# Side-chain changes in a minibinder against a Sphingobium DUF6894 protein

A helical phenylalanine lay at the centre of the modelled binding site on the target, a DUF6894 domain-containing protein from Sphingobium. Other nonpolar side chains surrounded it, and a loop rich in acidic residues ran alongside.

Target sequence: MRICVARYFFNMQSEPDLDGTEFDSDKDAKCAAVQFAGSLLAHEPGLISASDSWRLEVADEGGTIIYALTVAANDVPPGRPSFAT

Starting minibinder, 67 residues: MSYEEEVFEILEEILKRHSNPKRRIIRILLENPLSPEDIEKASPIFGRKDKKKMEKIKRILEREASQ

Predicted structure:
Amino acid sequence: MRICVARYFFNMQSEPDLDGTEFDSDKDAKCAAVQFAGSLLAHEPGLISASDSWRLEVADEGGTIIYALTVAANDVPPGRPSFAT
Amino acid sequence: MSYEEEVFEILEEILKRHSNPKRRIIRILLENPLSPEDIEKASPIFGRKDKKKMEKIKRILEREASQ
Repeated sequence: MRICVARYFFNMQSEPDLDGTEFDSDKDAKCAAVQFAGSLLAHEPGLISASDSWRLEVADEGGTIIYALTVAANDVPPGRPSFAT
Repeated sequence: MSYEEEVFEILEEILKRHSNPKRRIIRILLENPLSPEDIEKASPIFGRKDKKKMEKIKRILEREASQ
């Protein structure tokens, strides 16, 4: 029997996704993860300020991480040239 | 019932069906001004089971925006 949908888990550091969400493909789950991350960071910028980085992992039903999104930000010491200059 | 109360009730129903971290998005939607675009972008993480509820919220918001 073919399975047309699969369940994916959207795990944050210290906040595992316990129920998951069904999508038709890995591609759809990855796209949803990016949209989810964008919404969280736009409204909760403290996720970055609390640490140097923030990470979201997308896992399948077998527990395999199929996608990871990491957003990192840091102060830059004075004197480092910008790519734009 | 006001449209805000109707949207609030639907969002609460979705909130009860999910755990963190996905619940964080519902709380953001409850605590901020909403647009139809905000709903459309948030909808995928909640999957097919809540798709009709999210579409209903979007239609309510679109109706109010046209007034």

All structures were predicted, and each effect came from comparing computed interfaces rather than from measurement. Every variant was made from the running best, initially the starting design.

## The start of helix 2 and the acidic loop

The first change was P21->L, in binder helix 2, where the proline had rested against target M12, D17 and F36. With this change, contact with the target was predicted to weaken greatly, and the starting design was kept. The variant could not be placed reliably on the target, so the contacts of the leucine were unknown. Proline is compact and suits the first turn of a helix, and a longer, more flexible side chain may have spoiled both the fit and the local backbone shape.

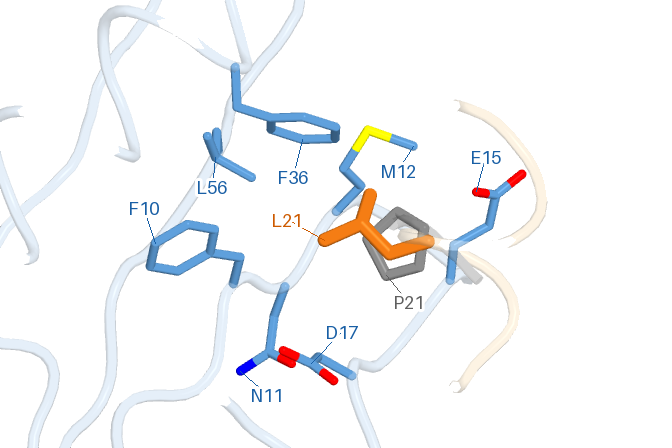
Binder change P21->L, with the old side chain in gray, the new one in orange and target residues, including M12, D17 and F36, in blue. These views use one predicted model apiece and draw its polar contacts as dashes; the description keeps to bonds found in a majority of the models.

K22->H altered the next residue of helix 2. The lysine had formed salt bridges with target D17 and D19, and hydrogen bonds with T21 and the backbone of G20. In the modelled complex this was a strongly affinity-reducing change, and it was not retained. No dependable binding arrangement emerged. Histidine is shorter than lysine and mostly uncharged at neutral pH, so it probably could neither reach into the acidic loop nor balance its charge.

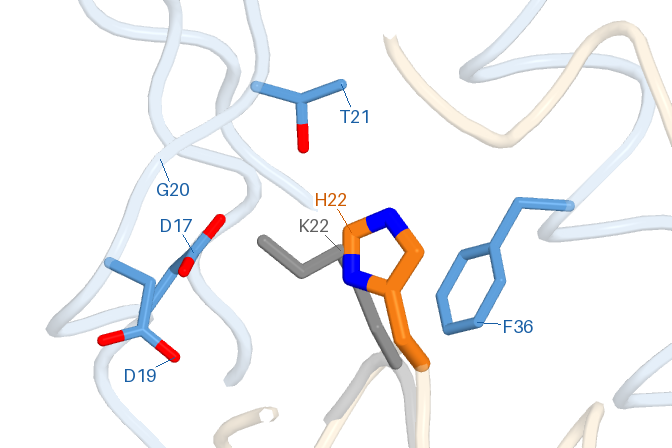
Binder change K22->H beside target D17, D19, G20 and T21.

## Helices 2 to 4 across the site

L29->F and R48->K were introduced together. Binder L29, in helix 2, had made no consistent contact with the target, while R48, in helix 4, had formed a salt bridge with target D24. The pair was annotated as affinity-enhancing in the prediction, and both changes were carried forward in the new running best. Binder F29 only grazed target H43, and K48 preserved the salt bridge with D24. These contacts did not clearly explain the gain, and neither change could be credited separately.

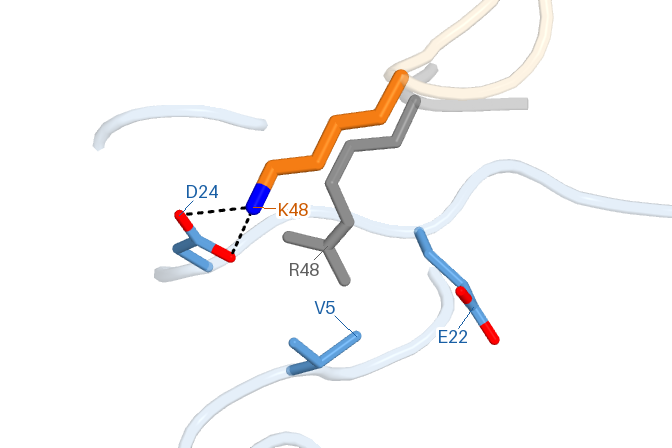
Binder change R48->K with target V5, E22 and D24.

P44->N replaced a proline in binder helix 3 that had leaned on target A32. This variant was predicted to bind far less tightly than the running best and was dropped. Its position on the target was too uncertain for contacts to be assigned. A polar amide is a poor partner for the methyl group of alanine, and losing the rigid ring may also have unsettled the neighbouring binder residue, I45.

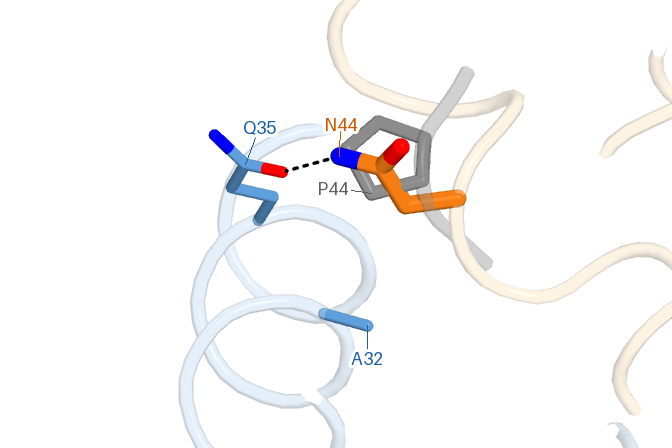
Binder change P44->N near target A32 and Q35.

K22->H was then applied to the design carrying F29 and K48, in which the lysine still engaged target D17, D19, G20 and T21. The computed interaction lost much of its strength against the running best, which stayed in place. Again the complex had no well-defined arrangement, suggesting that the changes at binder positions 29 and 48 had not relieved the need for lysine at the acidic loop.

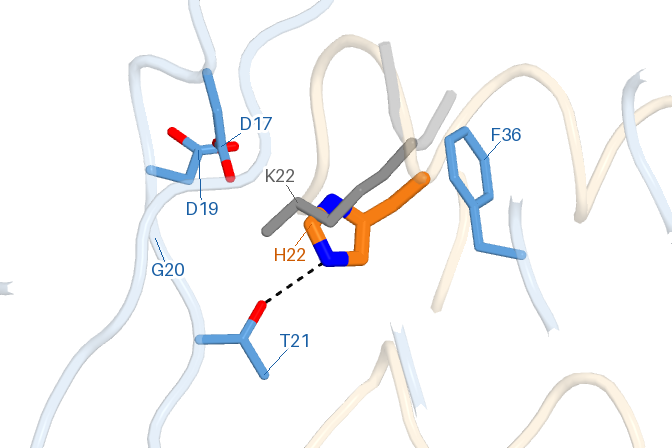
Binder change K22->H with target D17, D19, G20, T21 and F36.

The next variant combined R24->Y in helix 2 with I45->M in helix 3. Binder R24 had lain against target M12 and E15 and formed salt bridges with E15 and E44. Binder I45 had nestled among target F10, A32 and F36, with its backbone hydrogen-bonded to T21. With both changes applied, contact with the target was expected to weaken sharply, and neither was kept. No trustworthy placement was obtained. Tyrosine lacks the charge that paired with the glutamates, and methionine is more flexible than the branched isoleucine, so either change, or both, could have been responsible.

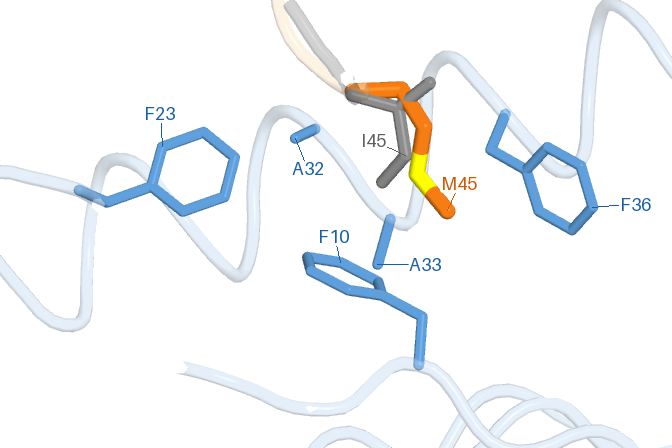
Binder change I45->M among target F10, F23, A32, A33 and F36.

K22->H was also paired with P44->N, replacing both the lysine at the target's acidic loop and the proline against target A32. For the binder in complex, the combination was computed to be strongly affinity-reducing, and the running best stood. The binding geometry remained unresolved. Each change had been unfavorable alone, and there was no sign that one compensated for the other.

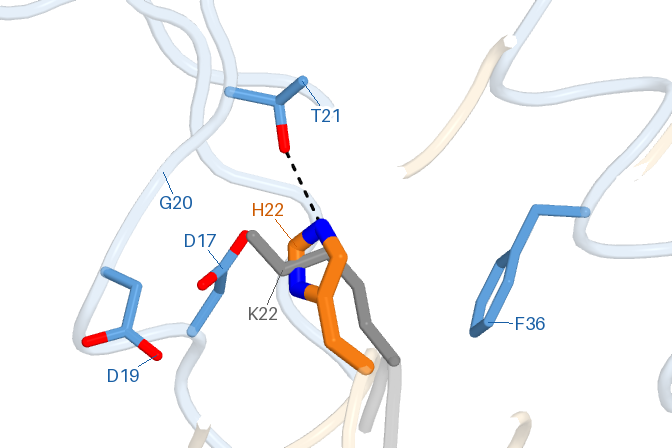
Binder change K22->H, shown with target D17, D19, T21 and F36.

## The loop leading into helix 2

N20->P changed the binder loop just before helix 2, where the asparagine had lain against target E15. The predicted annotation was affinity-reducing, and the asparagine was retained. The proline made only glancing contact with target E15 and P16. Nearby, binder S19 gained a hydrogen bond to target D17 and contact with L18, and binder P21 met target P16, but binder K22 lost its salt bridge with target D19. The stiffer loop may have settled differently, with the added contacts failing to repay the poorer engagement of the lysine.

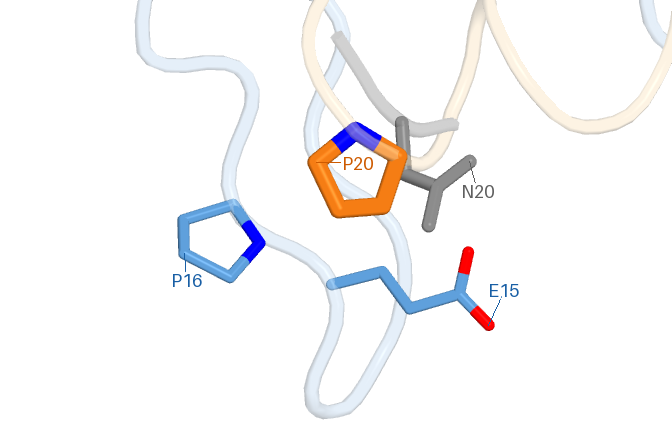
Binder change N20->P next to target E15 and P16.

N20->P was next combined with K22->H, altering both the loop residue beside target E15 and the lysine that reached target D17, D19, G20 and T21. The variant was modelled as binding much less tightly than the running best and was set aside. Binder P20 rested on target M12 and E15, whereas H22 merely brushed T21 and formed no salt bridge. The hydrogen bond from binder S19 to target D19 disappeared, as did the contact of binder I45 with target A32. Binder K49 no longer lay near the like-charged target R7, but any relief was apparently small beside the losses at the acidic loop.

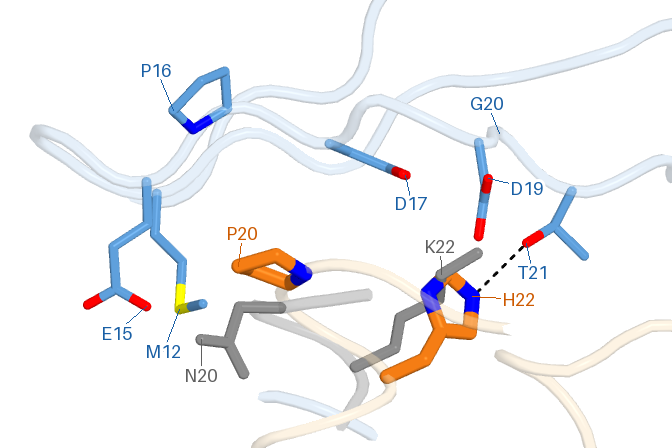
Binder changes N20->P and K22->H with target M12, E15, D17, D19 and T21.

## The target-facing side of helix 2

Another variant joined K22->H to I25->L. The lysine had tied helix 2 to the acidic loop, while binder I25, one turn further along, had sat against F36, S39 and L40 of the target helix. The predicted interaction lost a great deal of strength against the running best, and the pair was not adopted. Binder H22 kept a hydrogen bond to target T21 but none of the salt bridges, and L25 touched the same residues as the isoleucine had. Binder I45 lost contact with target A32. The earlier behaviour of histidine made it a likely cause, although this variant did not isolate the effect of the leucine.

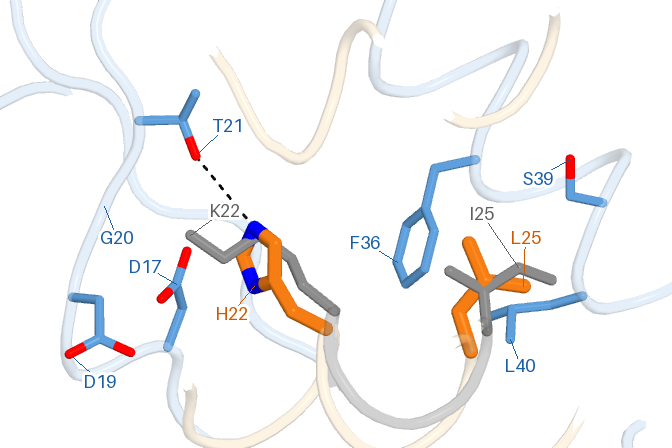
Binder changes K22->H and I25->L with target D17, D19, T21, F36, S39 and L40.

F29->P replaced the helix 2 phenylalanine that had lightly touched target H43. When this change was applied, contact with the target was predicted to weaken severely, so F29 stayed. The variant found no reliable position on the target. Losing so marginal a contact seemed unlikely to account for this. More plausibly, proline, which lacks a backbone amide hydrogen, distorted the helix that carried much of the interface.

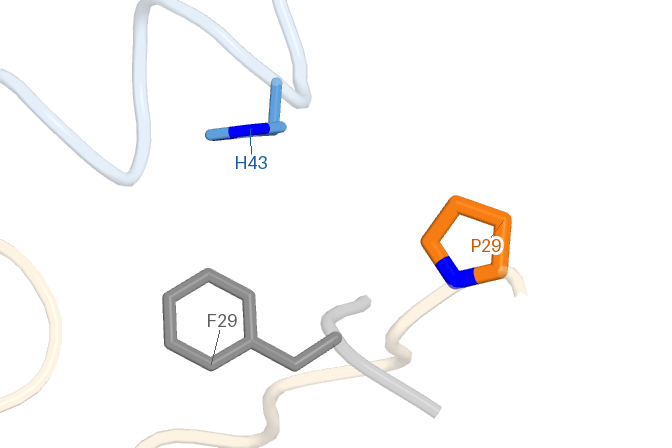
Binder change F29->P near target H43, with the variant superimposed on the earlier design's pose.

K22->F put an aromatic ring in place of the lysine that had bonded with target D17, D19, G20 and T21. In the computed complex this was a strongly affinity-reducing change, and it was rejected. No contacts could be assigned with confidence. Although target F36 lay nearby as a possible partner, phenylalanine offers neither charge nor a side-chain hydrogen bond donor, and probably left the loop's oxygen atoms unsatisfied.

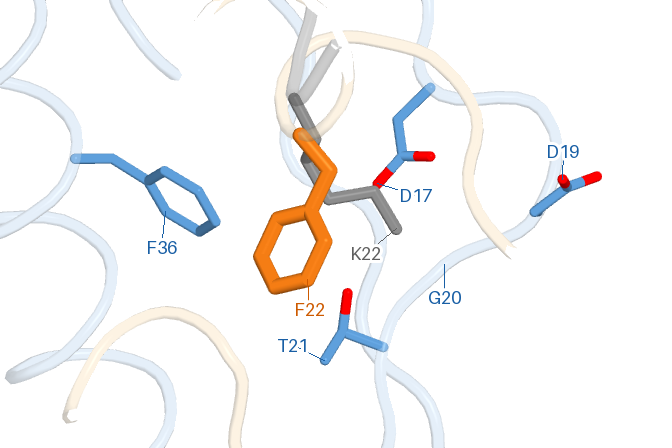
Binder change K22->F beside target D17, D19, T21 and F36.

K22->Y exchanged the same lysine, with its salt bridges and hydrogen bonds, for a ring bearing a hydroxyl group. The prediction marked it as strongly affinity-reducing, and the lysine remained. The binding mode was again uncertain. A hydroxyl can donate a hydrogen bond, but the results for histidine, phenylalanine and tyrosine together suggested that this site preferred a positive charge on a slender, flexible chain.

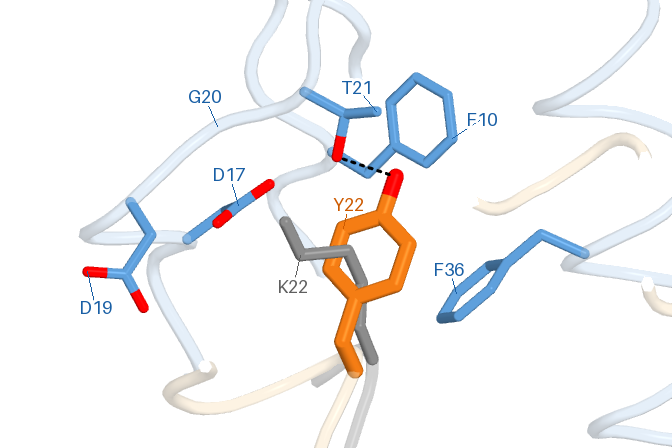
Binder change K22->Y with target F10, D17, D19, T21 and F36.

I25->S and I45->L together changed the binder isoleucines flanking target F36. I25 had also contacted target S39 and L40, while I45, in helix 3, had met F10 and A32 and hydrogen-bonded through its backbone to T21. This variant was expected to bind far less tightly than the running best and was discarded. It yielded no credible arrangement of the complex. The small, polar serine probably left nonpolar surface uncovered, and leucine may have fitted poorly at position 45, but their effects could not be separated.

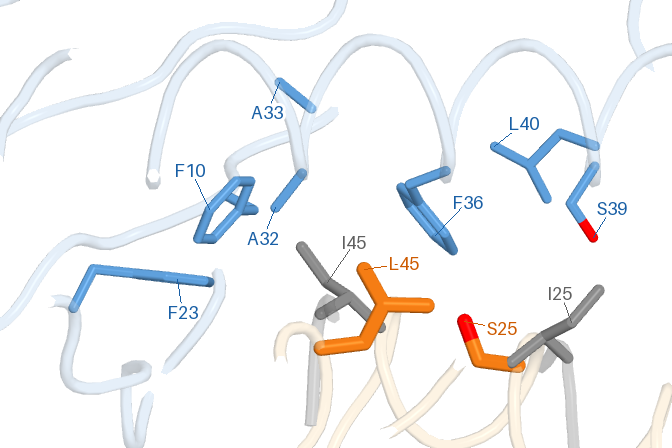
Binder changes I25->S and I45->L with target F10, A32, F36, S39 and L40.

I25->L was then made alone, at the position where isoleucine had touched target F36, S39 and L40. The modelled interaction gained greatly in strength, and this variant became the running best. Leucine contacted the same target residues, so no new partner explained the gain. It branches further from the backbone and favors helices more than isoleucine does, which may have improved the fit or steadied helix 2. The result also implied that the histidine had been the liability when this change was paired with K22->H.

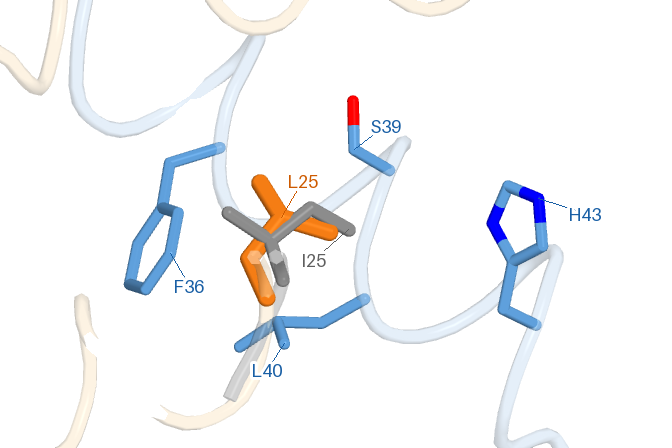
Binder change I25->L against target F36, S39, L40 and H43.

I28->L made the same exchange one turn further along helix 2, where the isoleucine had rested on target H43 and E44. With this change, contact with the target was predicted to persist essentially unchanged, and the running best kept I28. Leucine retained the same partners, and binder F29 settled against target H43. However, binder S19 lost its hydrogen bond to the backbone of target L18, binder P21 its contact with target F10, and binder K22 its salt bridge with target D19. These shifts may have offset one another, and this more peripheral position appeared to accept either isomer.

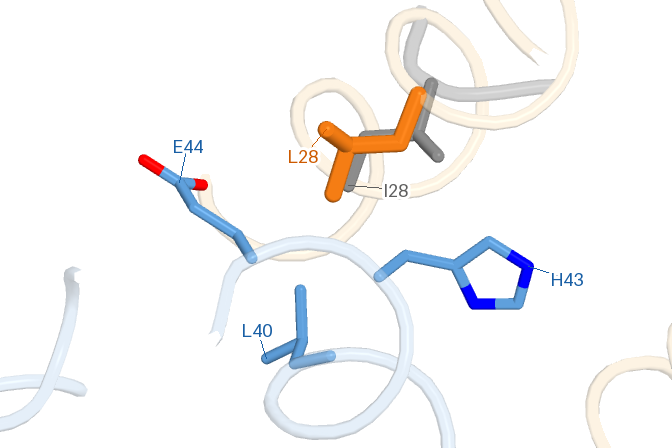
Binder change I28->L near target L40, H43 and E44.

## The interface as a whole

The best design overall carried I25->L, L29->F and R48->K. It was predicted to bind far better than the starting design, and its interface was modelled with confidence.

Final sequence: MSYEEEVFEILEEILKRHSNPKRRLIRIFLENPLSPEDIEKASPIFGKKDKKKMEKIKRILEREASQ

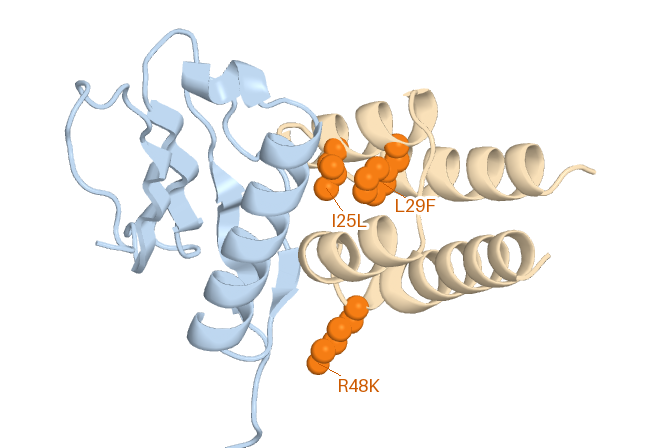
The whole final complex, with the target in pale blue, the binder in pale orange and the changed side chains L25, F29 and K48 as orange spheres.

The predictions favored a binder that surrounded target F36 with nonpolar side chains: proline at positions 21 and 44, leucine at 25 and isoleucine at 45. They also favored positive charges facing the acidic border, above all binder K22 at target D17 and D19. Binder R24 paired with target E15 and E44, and binder K48 with target D24, although positions 24, 45 and 48 were never changed alone. Binder H18, S19 and N20 added contacts along the acidic loop, and position 28 tolerated isoleucine or leucine.

The changes to avoid, according to the predictions, were an aromatic ring in place of K22, leucine for P21, asparagine for P44, and a new proline at position 20 or 29. The favored binder kept an intact helix 2, with a lysine reaching into the acidic loop and a leucine lying against the target helix.